# Designing a minibinder for a positively charged DNA-binding domain

A surface crowded with lysine and arginine poses a chemical problem: their flexible side chains are well solvated, so a binder must repay the cost of displacing water from each charge it covers. Here the surface belongs to a bacterial methylated-DNA-[protein]-cysteine S-methyltransferase DNA binding domain-containing protein, and the 89-residue binder meets it with a sheet and nearby loops. All structures and binding changes described here are computational predictions, not experimental observations.

Target sequence: MSNISFLEKLQTAPQATFHKLDVVKSKRMAGAQTLYIPSVSDVAETIRKIPKGETKTIEQLRDDLAKIGKADTACPAKTIKYWKWMASLNESPVKYPEYDIPWWRVLKSGKPSRHMPGGIENQLKILKAEGVDIKL

Starting binder: MEEEIRRRVEEIMRRFAEAGIYAILDGDEIVDSSLSIYASASGREKVFRISIFFDDDGMAYFHVTGPDGLRRDLDEDDFEDLIEFLRSQ

Structure prediction before any mutation:
């Protein structure tokens, strides 16, 4: 997938939405009664707020996004998707400031993700340079 | 469509079985392109609820919840990590 494809997807992504969940949907979201589906901008700004030397899990980002949206929970799929798309775009020699995020500071269950740019070793290297030493 | 989602979830369940993860459907109603399962690794007592969501590109996302507030959000690229997580519990 080319960087142009990721840029187009980010630029055409929908606005954030808020949803009240019925019983069935609530059960699928661990009992949450309201759901925030974040925008790309929400995800980008939330990740930018992670200081050098710190990390957050996907779950912690979702908690932050839920607070932004004043909802019980935030969409896992959009959180993961936008993080991955922006990380892929950040590898482009052309920089896009609105999508430029410290993606390496986001972990899945406390671990680097093999599908992020440069794989596990790259993410570990960047984090170690920032003072974060993650044991696998 | 609903039939493709069921096929995808059944395939995921088959892949779980091959890795020693026993899974059963939590009902058969598809809502918002999603189905849920209960999963447990062979020889383990913890049971996890996994809500499997499919986006419009066909990518699967796993919203995993377990006892004591355990949470994990993964996508299909992380399937082996999901197996490892379940087997470690």
């Amino acid at each position: 997938m080319s960087n142009i494809s990721f840029l187009e997807k980010l630029q055409t992504a929908p606005q954030a939405t808020f949803h009240k969940l019925d019983v069935v949907k609530s059960k699928r979201m661990a009992g949450a009664q309201t759901l925030y589906i974040p925008s790309v901008s929400d995800v980008a700004e939330t990740i930018r707020k992670i200081p050098k030397g710190e990390t957050k899990t996907i779950e912690q980002l979702r908690d932050d996004l839920a607070k932004i949206g004043k909802a019980d929970t935030a969409c896992p799929a959009k959180t993961i998707k936008y993080w991955k798309w922006m990380a892929s775009l950040n590898e482009s020699p052309v920089k896009y400031p609105e999508y430029d995020i410290p993606w390496w500071r986001v972990l899945k269950s406390g671990k680097p993700s093999r599908h992020m740019p440069g794989g596990i070793e790259n993410q570990l290297k960047i984090l170690k340079a920032e003072g974060v030493d993650i044991k696998l | 469509m609903e039939e493709e989602i069921r096929r995808r979830v059944e395939e995921i369940m088959r892949r779980f079985a091959e890795a020693g993860i026993y899974a059963i459907l939590d009902g058969d109603e598809i809502v918002d392109s999603s189905l849920s399962i209960y999963a447990s690794a062979s020889g383990r007592e913890k049971v996890f609820r996994i809500s499997i969501f499919f986006d419009d590109d066909g990518m699967a996302y796993f919203h995993v919840t377990g006892p004591d507030g355990l949470r994990r959000d993964l996508d299909e690229d992380d399937f082996e990590d999901l197996i490892e997580f379940l087997r470690s519990q």

Every edit is made in the binder. Each trial is built on and compared with the reference, the best design so far.

## Trial 1

The edits are leucine 35 to tryptophan, serine 36 to tyrosine, aspartate 55 to glutamine and aspartate 73 to tyrosine. The first two positions graze target Arg28. Asp55 pairs with target Lys81, and Asp73 with target Arg62 beside Ile58, Glu59 and Pro76. Once these edits are adopted, the binder is predicted to bind far more loosely, with no reliable pose. Lost charge pairs and added bulk are both plausible causes.

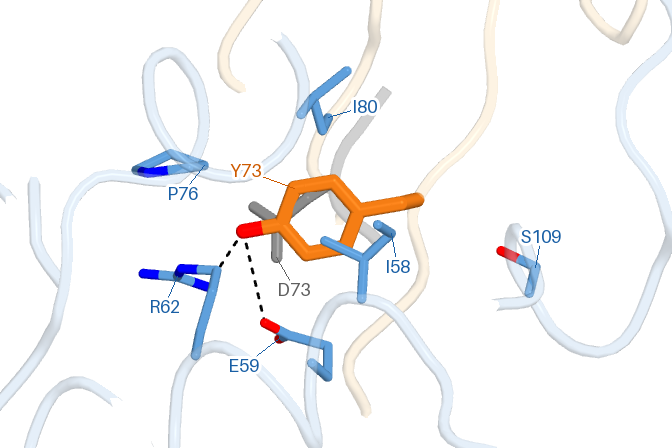
Aspartate 73 to tyrosine near target Ile58, Glu59, Arg62 and Pro76, with the old side chain gray, the new one orange and target residues blue. These views use one predicted model apiece and draw its polar contacts as dashes; the description keeps to bonds found in a majority of the models.

## Trial 2

In the serine variant of this trial, aspartate 78 to serine, a loop residue that lies against target Lys108 and forms a salt bridge with it is replaced. Predicted recognition of the target is better, and the variant becomes the reference. Ser78 hydrogen-bonds to Lys108, while binder Leu74 and Asp75 gain packing on target Ser109 and Ile80. Since Asp75 already pairs with Lys108, a neutral partner may serve here at a lower desolvation cost.

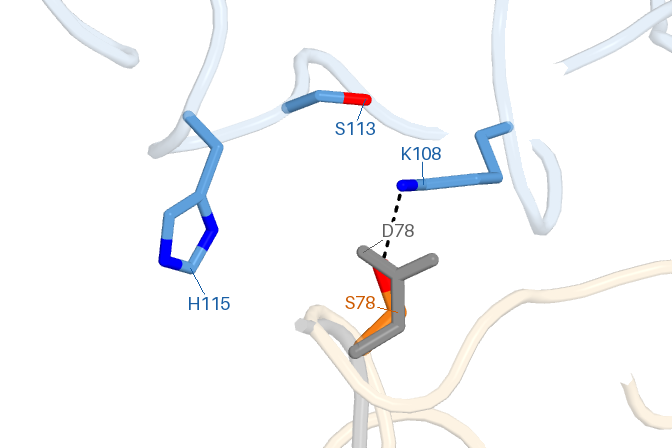
Aspartate 78 to serine, with target Lys108, Ser113 and His115.

## Trial 3

This trial combines serine 51 to tyrosine, leucine 74 to phenylalanine, aspartate 77 to arginine and serine 78 to aspartate. In that order, the old residues engage target Arg28, Ser109, Lys84 with His115, and Lys108. Carrying these edits, the binder is greatly impaired in predicted binding. Tyr51 loses the hydrogen bond to the target's Arg28 backbone, and Arg77 puts a positive charge beside target Lys84. Either may contribute, as may undoing the earlier serine edit.

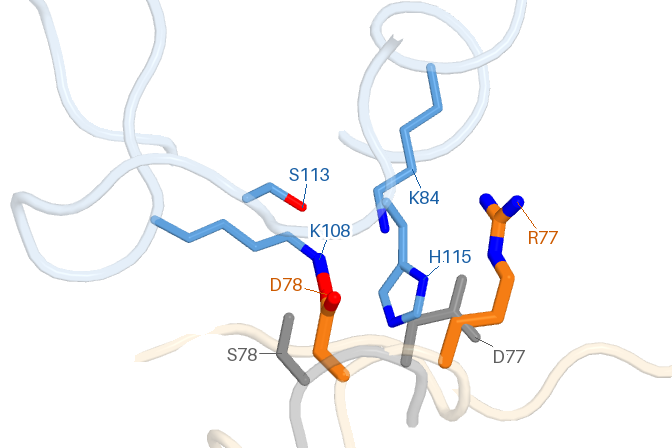
Aspartate 77 to arginine and serine 78 to aspartate, with target Lys84, Lys108 and His115.

## Trial 4

Consider aspartate 32 to arginine, at a loop position that forms a salt bridge with target Lys25. Relative to the reference, predicted affinity is lowered. The arginine still lies against Lys25 but cannot pair with it, which probably explains the loss.

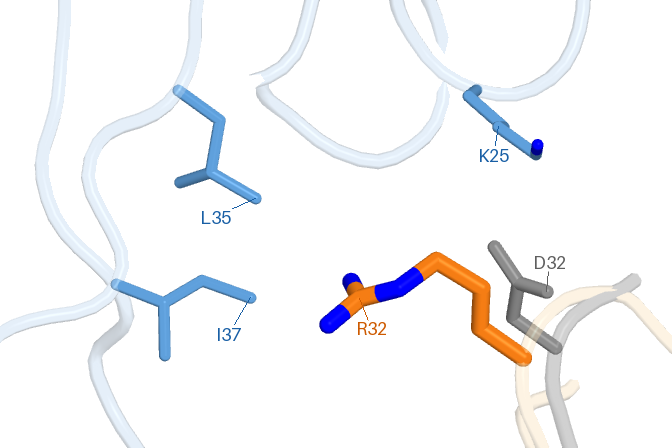
Aspartate 32 to arginine, with target Lys25.

## Trial 5

The edit valine 31 to isoleucine enlarges a loop residue resting on target Val24 and Lys25. With it adopted, the binder is predicted to bind about as before, and the reference stands. Ile31 also reaches target Arg28 and makes a backbone hydrogen bond there, but binder Asp32 loses its packing on Lys25. These shifts may cancel.

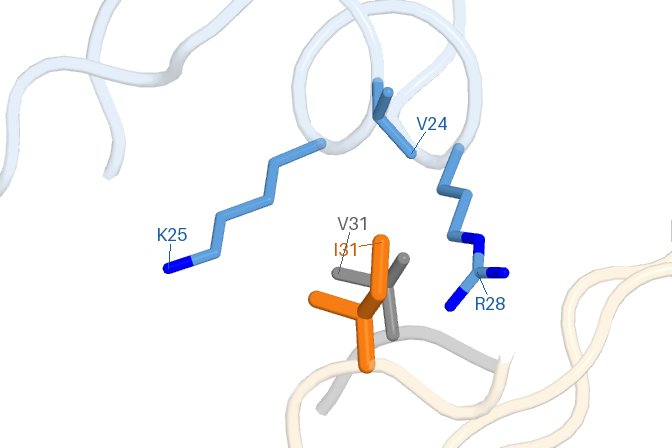
Valine 31 to isoleucine, with target Val24, Lys25 and Arg28.

## Trial 6

The edit is aspartate 77 to glutamine, in a loop where the acid pairs with target Lys84 and touches His115. In this variant, computed recognition is poorer. Gln77 hydrogen-bonds to Lys84 and, through the backbone, to His115. Neutral hydrogen bonds apparently cannot replace the charge pair at this position.

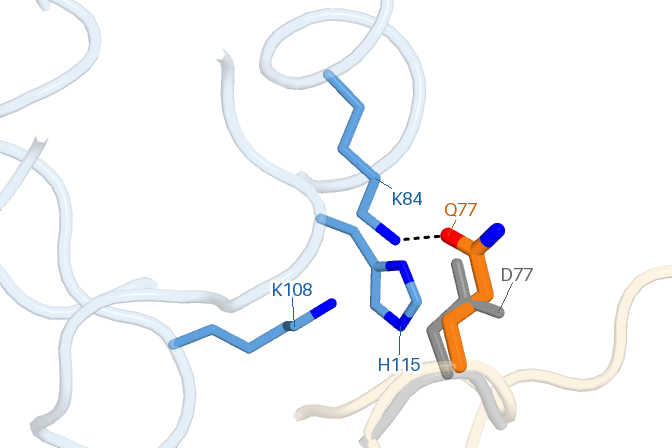
Aspartate 77 to glutamine, with target Lys84, Lys108 and His115.

## Trial 7

Arginine 71 to asparagine changes a strand residue that lies along target Glu59 and forms a salt bridge with Asp63, close to the target's own Arg62. Carrying it, the binder is severely impaired in modelled binding. Asn71 only brushes Glu59. This acidic pocket of an otherwise basic site seems to need arginine's reach and charge, despite the like charge nearby.

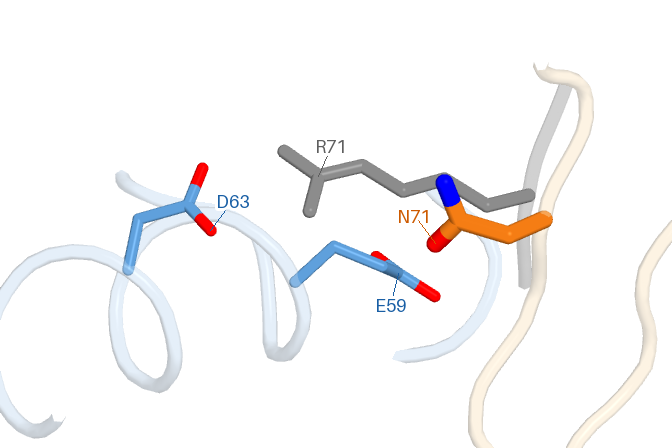
Arginine 71 to asparagine, with target Glu59 and Asp63.

## Trial 8

Consider leucine 35 to aspartate, leucine 74 to alanine, aspartate 75 to valine and serine 78 to asparagine. The leucines graze target Arg28 and rest on Ser109, respectively. Asp75 touches target Ile80 and bridges Lys84 and Lys108, the latter shared with binder Ser78. Predicted affinity is sharply lowered, and no dependable pose emerges. Removing the acid between the lysines is a likely cause, though it is not tested alone.

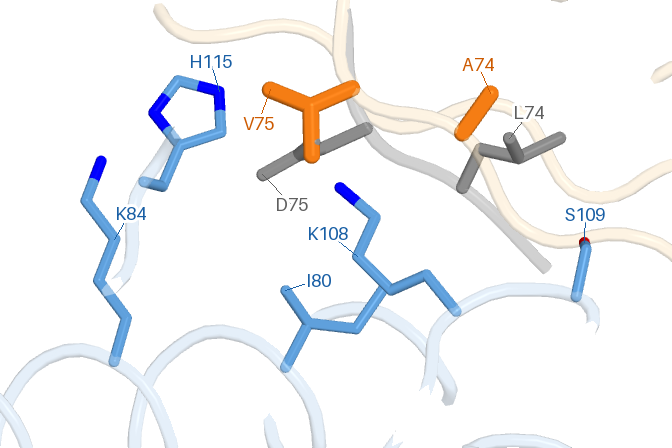
Aspartate 75 to valine and leucine 74 to alanine, with target Ile80, Lys84, Lys108 and Ser109.

## Trial 9

The edits are arginine 49 to tyrosine, phenylalanine 53 to leucine, leucine 74 to valine and aspartate 75 to phenylalanine. Arg49 hydrogen-bonds to the backbone of target Lys27, Phe53 rests on target Met29, and the other two meet target Ser109 and the Lys84–Lys108 pair. Once these are adopted, predicted binding is much looser and the pose uncertain. A nonpolar residue at 75 again leaves the lysines without that partner, but the other edits may share the blame.

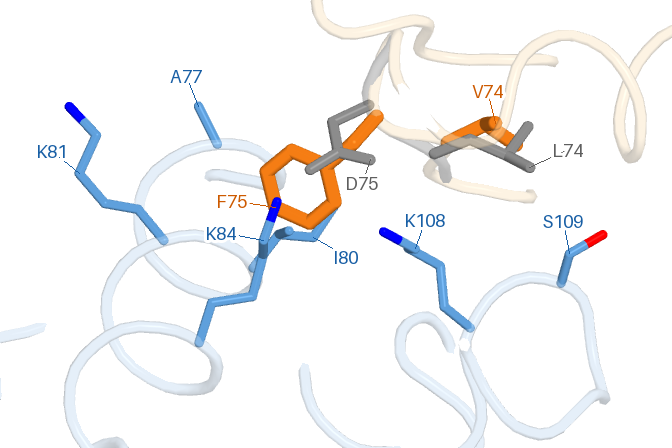
Aspartate 75 to phenylalanine and leucine 74 to valine, laid onto the reference pose near target Ile80, Lys84, Lys108 and Ser109.

## Trial 10

Aspartate 32 to glycine removes the side chain paired with target Lys25. In this variant, predicted recognition is poorer. Gly32 makes no lasting contact with the target. Arginine here keeps the packing and also loses ground, so the negative charge is probably what matters.

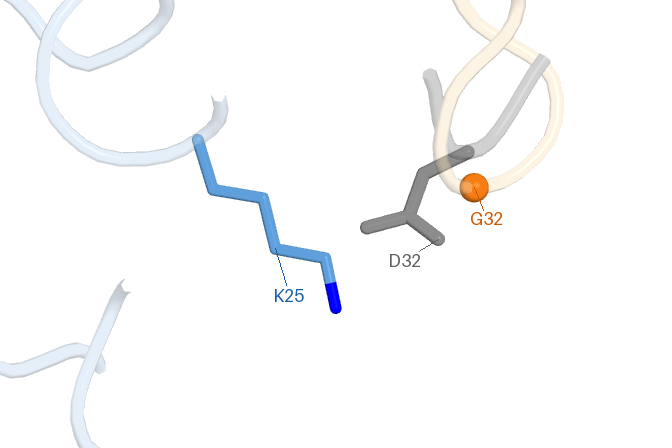
Aspartate 32 to glycine, with target Lys25.

## Trial 11

This trial makes serine 36 to glutamate, histidine 63 to tyrosine, arginine 71 to glutamate and aspartate 81 to glutamate. Ser36 skims target Arg28, His63 rests on Met29, Arg71 pairs with Asp63, and the binder's Asp81 skims target Ser109 and Lys111. Carrying the set, the binder is heavily impaired in predicted binding. Yet the glutamates pair with target Lys27, Arg62 and Arg114, respectively, and Tyr63 extends to target Ala30 and Pro76. Losing Arg71 may outweigh all of this, consistent with trial 7.

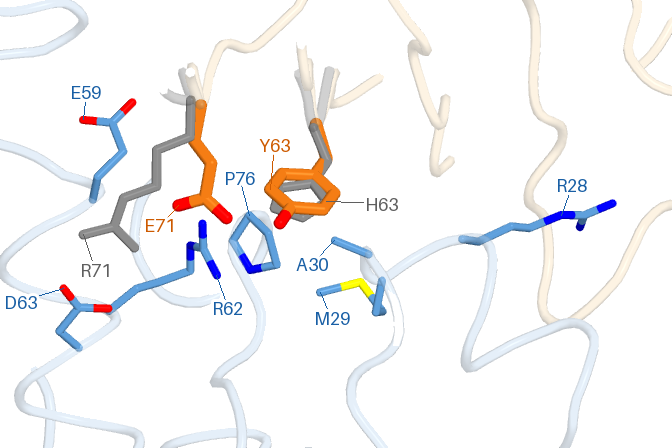
Histidine 63 to tyrosine and arginine 71 to glutamate, with target Met29, Ala30, Glu59, Arg62, Asp63 and Pro76.

## Trial 12

Consider aspartate 26 to glutamate, which lengthens a loop acid paired with target Lys27. Predicted affinity is neither appreciably raised nor lowered, so aspartate stays. Glu26 keeps the salt bridge and adds packing on Lys27, suggesting that either length suits this flexible partner.

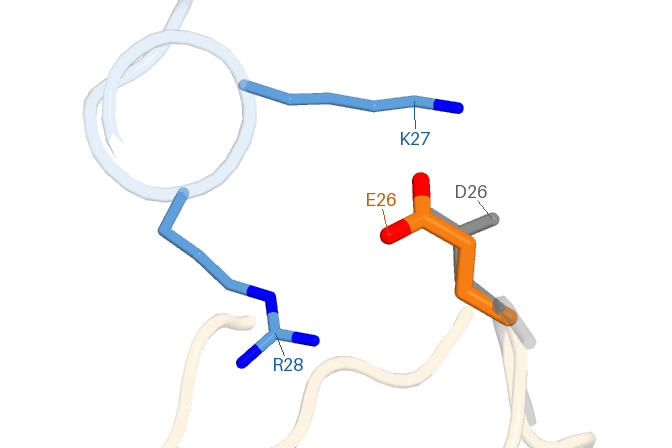
Aspartate 26 to glutamate, with target Lys27 and Arg28.

## Trial 13

Leucine 74 to glutamine makes polar a strand residue that rests on target Ser109. With this edit adopted, the binder is expected to bind much as before, and the reference is kept. Gln74 lies against target Lys108 instead. Elsewhere, binder Asp56 gains a salt bridge with target Lys81, while binder Glu84 loses one with target Lys111. The position apparently does not require a hydrophobic side chain.

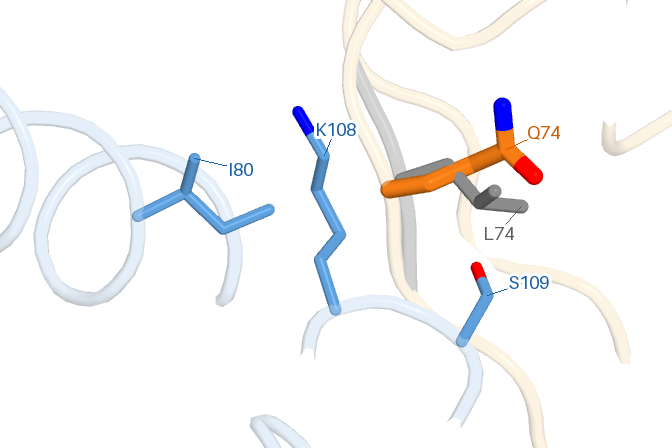
Leucine 74 to glutamine, with target Ile80, Lys108 and Ser109.

## Trial 14

The edits are leucine 35 to histidine, aspartate 57 to proline, tyrosine 61 to tryptophan and aspartate 75 to glutamate. The first two positions only graze target Arg28 and Lys9. Tyr61 covers target Ala77 and Ile80, and Asp75 bridges target Lys84 and Lys108. Predicted recognition is far poorer, with no trustworthy pose. The charge at 75 survives, so its longer reach, the larger ring or the proline's backbone constraint could be responsible.

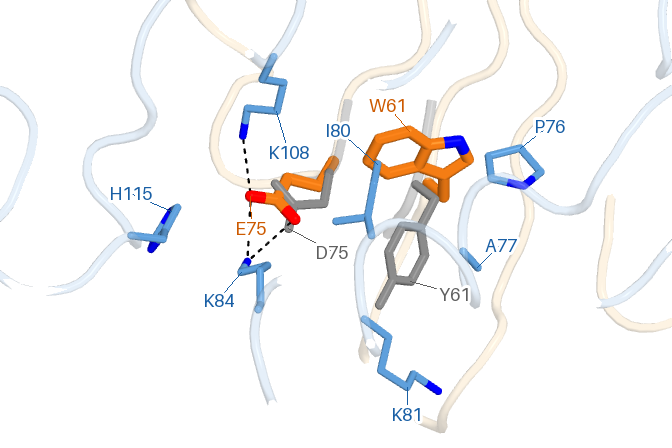
Aspartate 75 to glutamate and tyrosine 61 to tryptophan, with target Ala77, Ile80, Lys84 and Lys108.

## Trial 15

This trial joins aspartate 26 to glutamine, glutamate 29 to lysine, tyrosine 61 to phenylalanine and aspartate 77 to isoleucine. The aspartates pair with target Lys27 and Lys84, Glu29 makes a backbone hydrogen bond to target Arg28, and Tyr61 covers target Ala77 and Ile80. Carrying these, the binder is greatly impaired in computed binding and cannot be placed reliably. Stripping acids and adding a lysine probably works against so positive a surface.

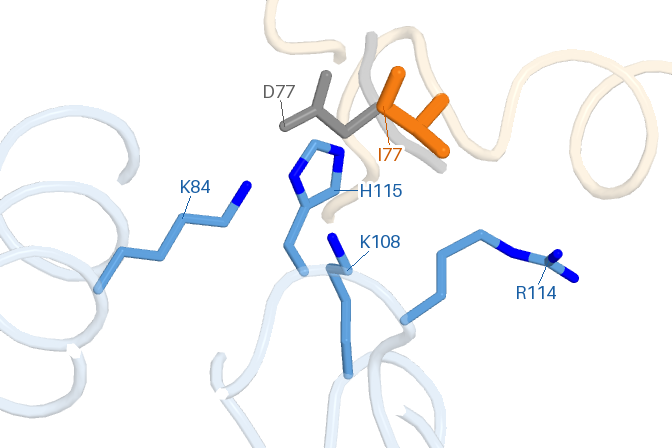
Aspartate 77 to isoleucine, with target Lys84, Lys108, Arg114 and His115.

## Trial 16

Consider histidine 63 to glutamate, arginine 71 to tyrosine, aspartate 75 to lysine and aspartate 81 to glutamine. In order, the old residues meet target Met29, Glu59 with Asp63, Lys84 with Lys108, and, faintly, Ser109 with Lys111. Predicted affinity is much lowered, and the pose is unresolved. Losing Arg71 is costly even alone, and a lysine facing the target's lysines probably adds to the damage.

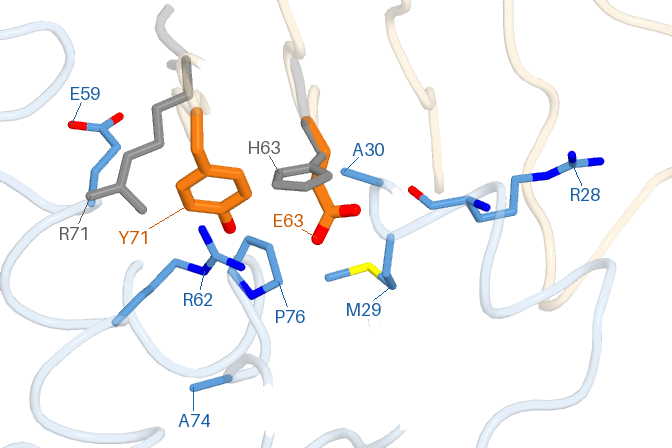
Histidine 63 to glutamate and arginine 71 to tyrosine, laid onto the reference pose near target Met29, Glu59, Arg62 and Pro76.

## Trial 17

The edits are glutamate 29 to glycine, serine 34 to methionine, leucine 35 to threonine and arginine 49 to methionine. Glu29, through its backbone, and Ser34 hydrogen-bond to target Arg28, which Leu35 grazes. Arg49 bonds to the backbone of target Lys27, with its charge close to both Lys27 and Arg28. Once these are adopted, the binder is predicted to bind more tightly, and all four enter the reference.

Met49 lies along target Lys27 and Arg28, Met34 packs against Arg28, and Gly29 keeps the backbone bond. Binder Asp26 now also pairs with Arg28 and binder Asp28 with Lys27, while Val31 loses its packing. Removing a like charge and covering the nonpolar stems of these side chains plausibly helps, although no edit can be credited alone.

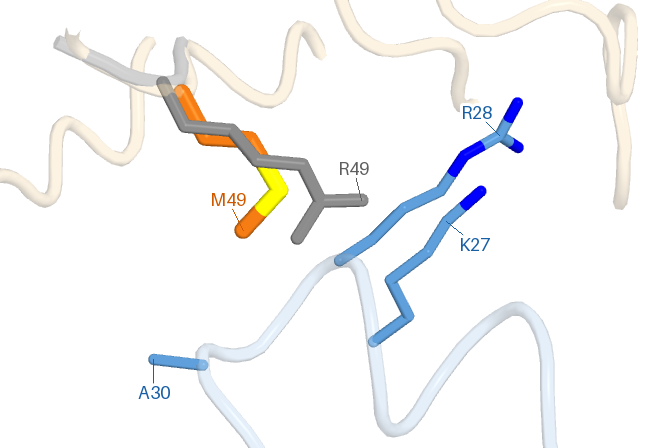
Arginine 49 to methionine, with target Lys27, Arg28 and Ala30.

## Trial 18

This trial combines aspartate 26 to valine, aspartate 73 to glutamate, serine 78 to asparagine and aspartate 81 to asparagine. Asp26 pairs with target Lys27 and Arg28, Asp73 with Arg62, and Asp81 with Lys111, while Ser78 hydrogen-bonds to target Lys108. In this variant, predicted recognition is far poorer, and no convincing pose forms. Lost acids may be the cause, or a longer side chain at the closely packed position 73.

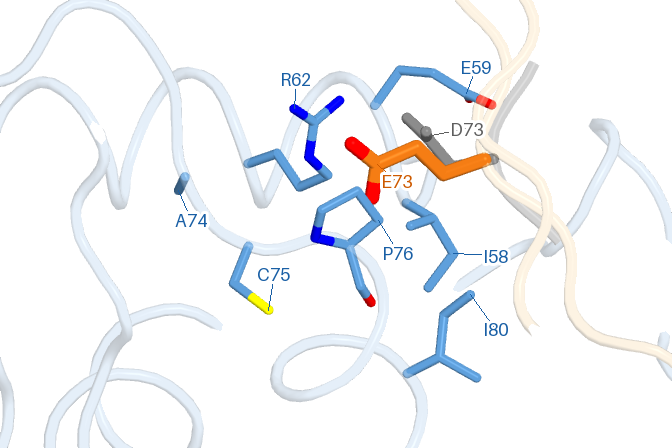
Aspartate 73 to glutamate, laid onto the reference pose near target Ile58, Glu59, Arg62 and Pro76.

## Trial 19

Aspartate 28 to histidine alters a loop residue that touches target Val24 and pairs with Lys27. Carrying it, the binder is essentially unchanged in predicted binding, and the reference stays. His28 keeps the Val24 contact, but neither it nor binder Asp26 now pairs with Lys27. Those salt bridges may be worth little, or a new backbone bond from binder Asp77 to target His115 may compensate.

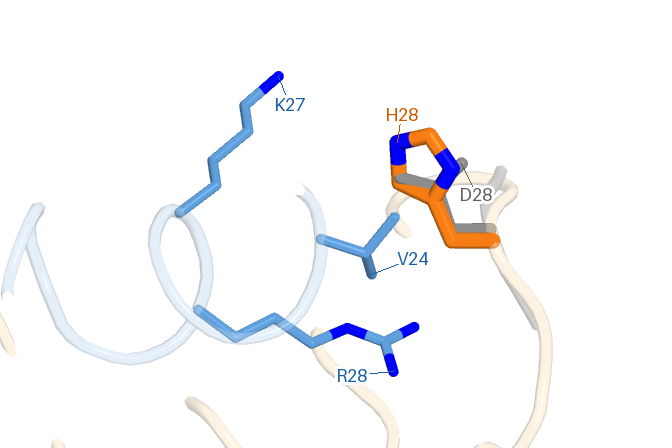
Aspartate 28 to histidine, with target Val24, Lys27 and Arg28.

## What this target wants from a binder

The best design is that of trial 17, carrying Gly29, Met34, Thr35, Met49 and Ser78. Its predicted binding is far better than the starting design's, and its modelled interface is confident.

Final binder: MEEEIRRRVEEIMRRFAEAGIYAILDGDGIVDSMTSIYASASGREKVFMISIFFDDDGMAYFHVTGPDGLRRDLDEDSFEDLIEFLRSQ

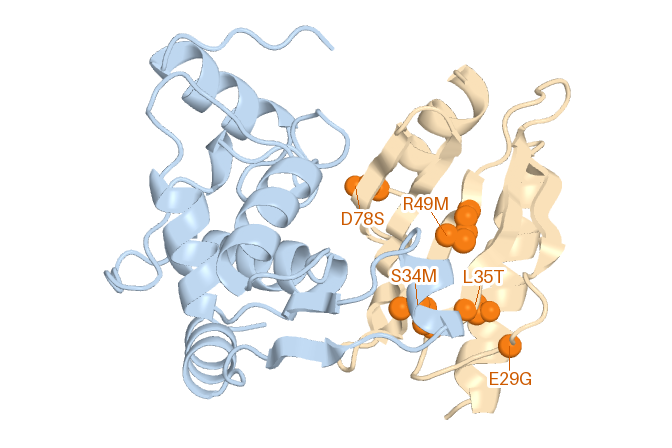
The final complex, with the target pale blue, the binder pale orange and side chains that differ from the start as orange spheres.

The predictions favor charges matched to their local partners. Single edits support a long positive side chain at binder position 71, facing target Glu59 and Asp63, and acids at 32 and 77, facing target Lys25 and Lys84. At 78, serine beside target Lys108 is preferred to another acid.

Binder Asp73, at target Arg62, and Asp75, between target Lys84 and Lys108, also look worth keeping: every variant changing them fares far worse, though always with other edits present. Binder Phe53, Tyr61 and His63 cover the nonpolar patch of target Met29, Pro76, Ala77 and Ile80, but are not tested singly. Around target Lys27 and Arg28, the predictions favor methionines at 34 and 49, taken together with Gly29 and Thr35. Positions 26, 28, 31 and 74 each tolerate the one substitution tried alone.

The predictions argue against removing Arg71, neutralizing or reversing the acids at 32 and 77, and accepting new salt bridges as sufficient evidence of a better design.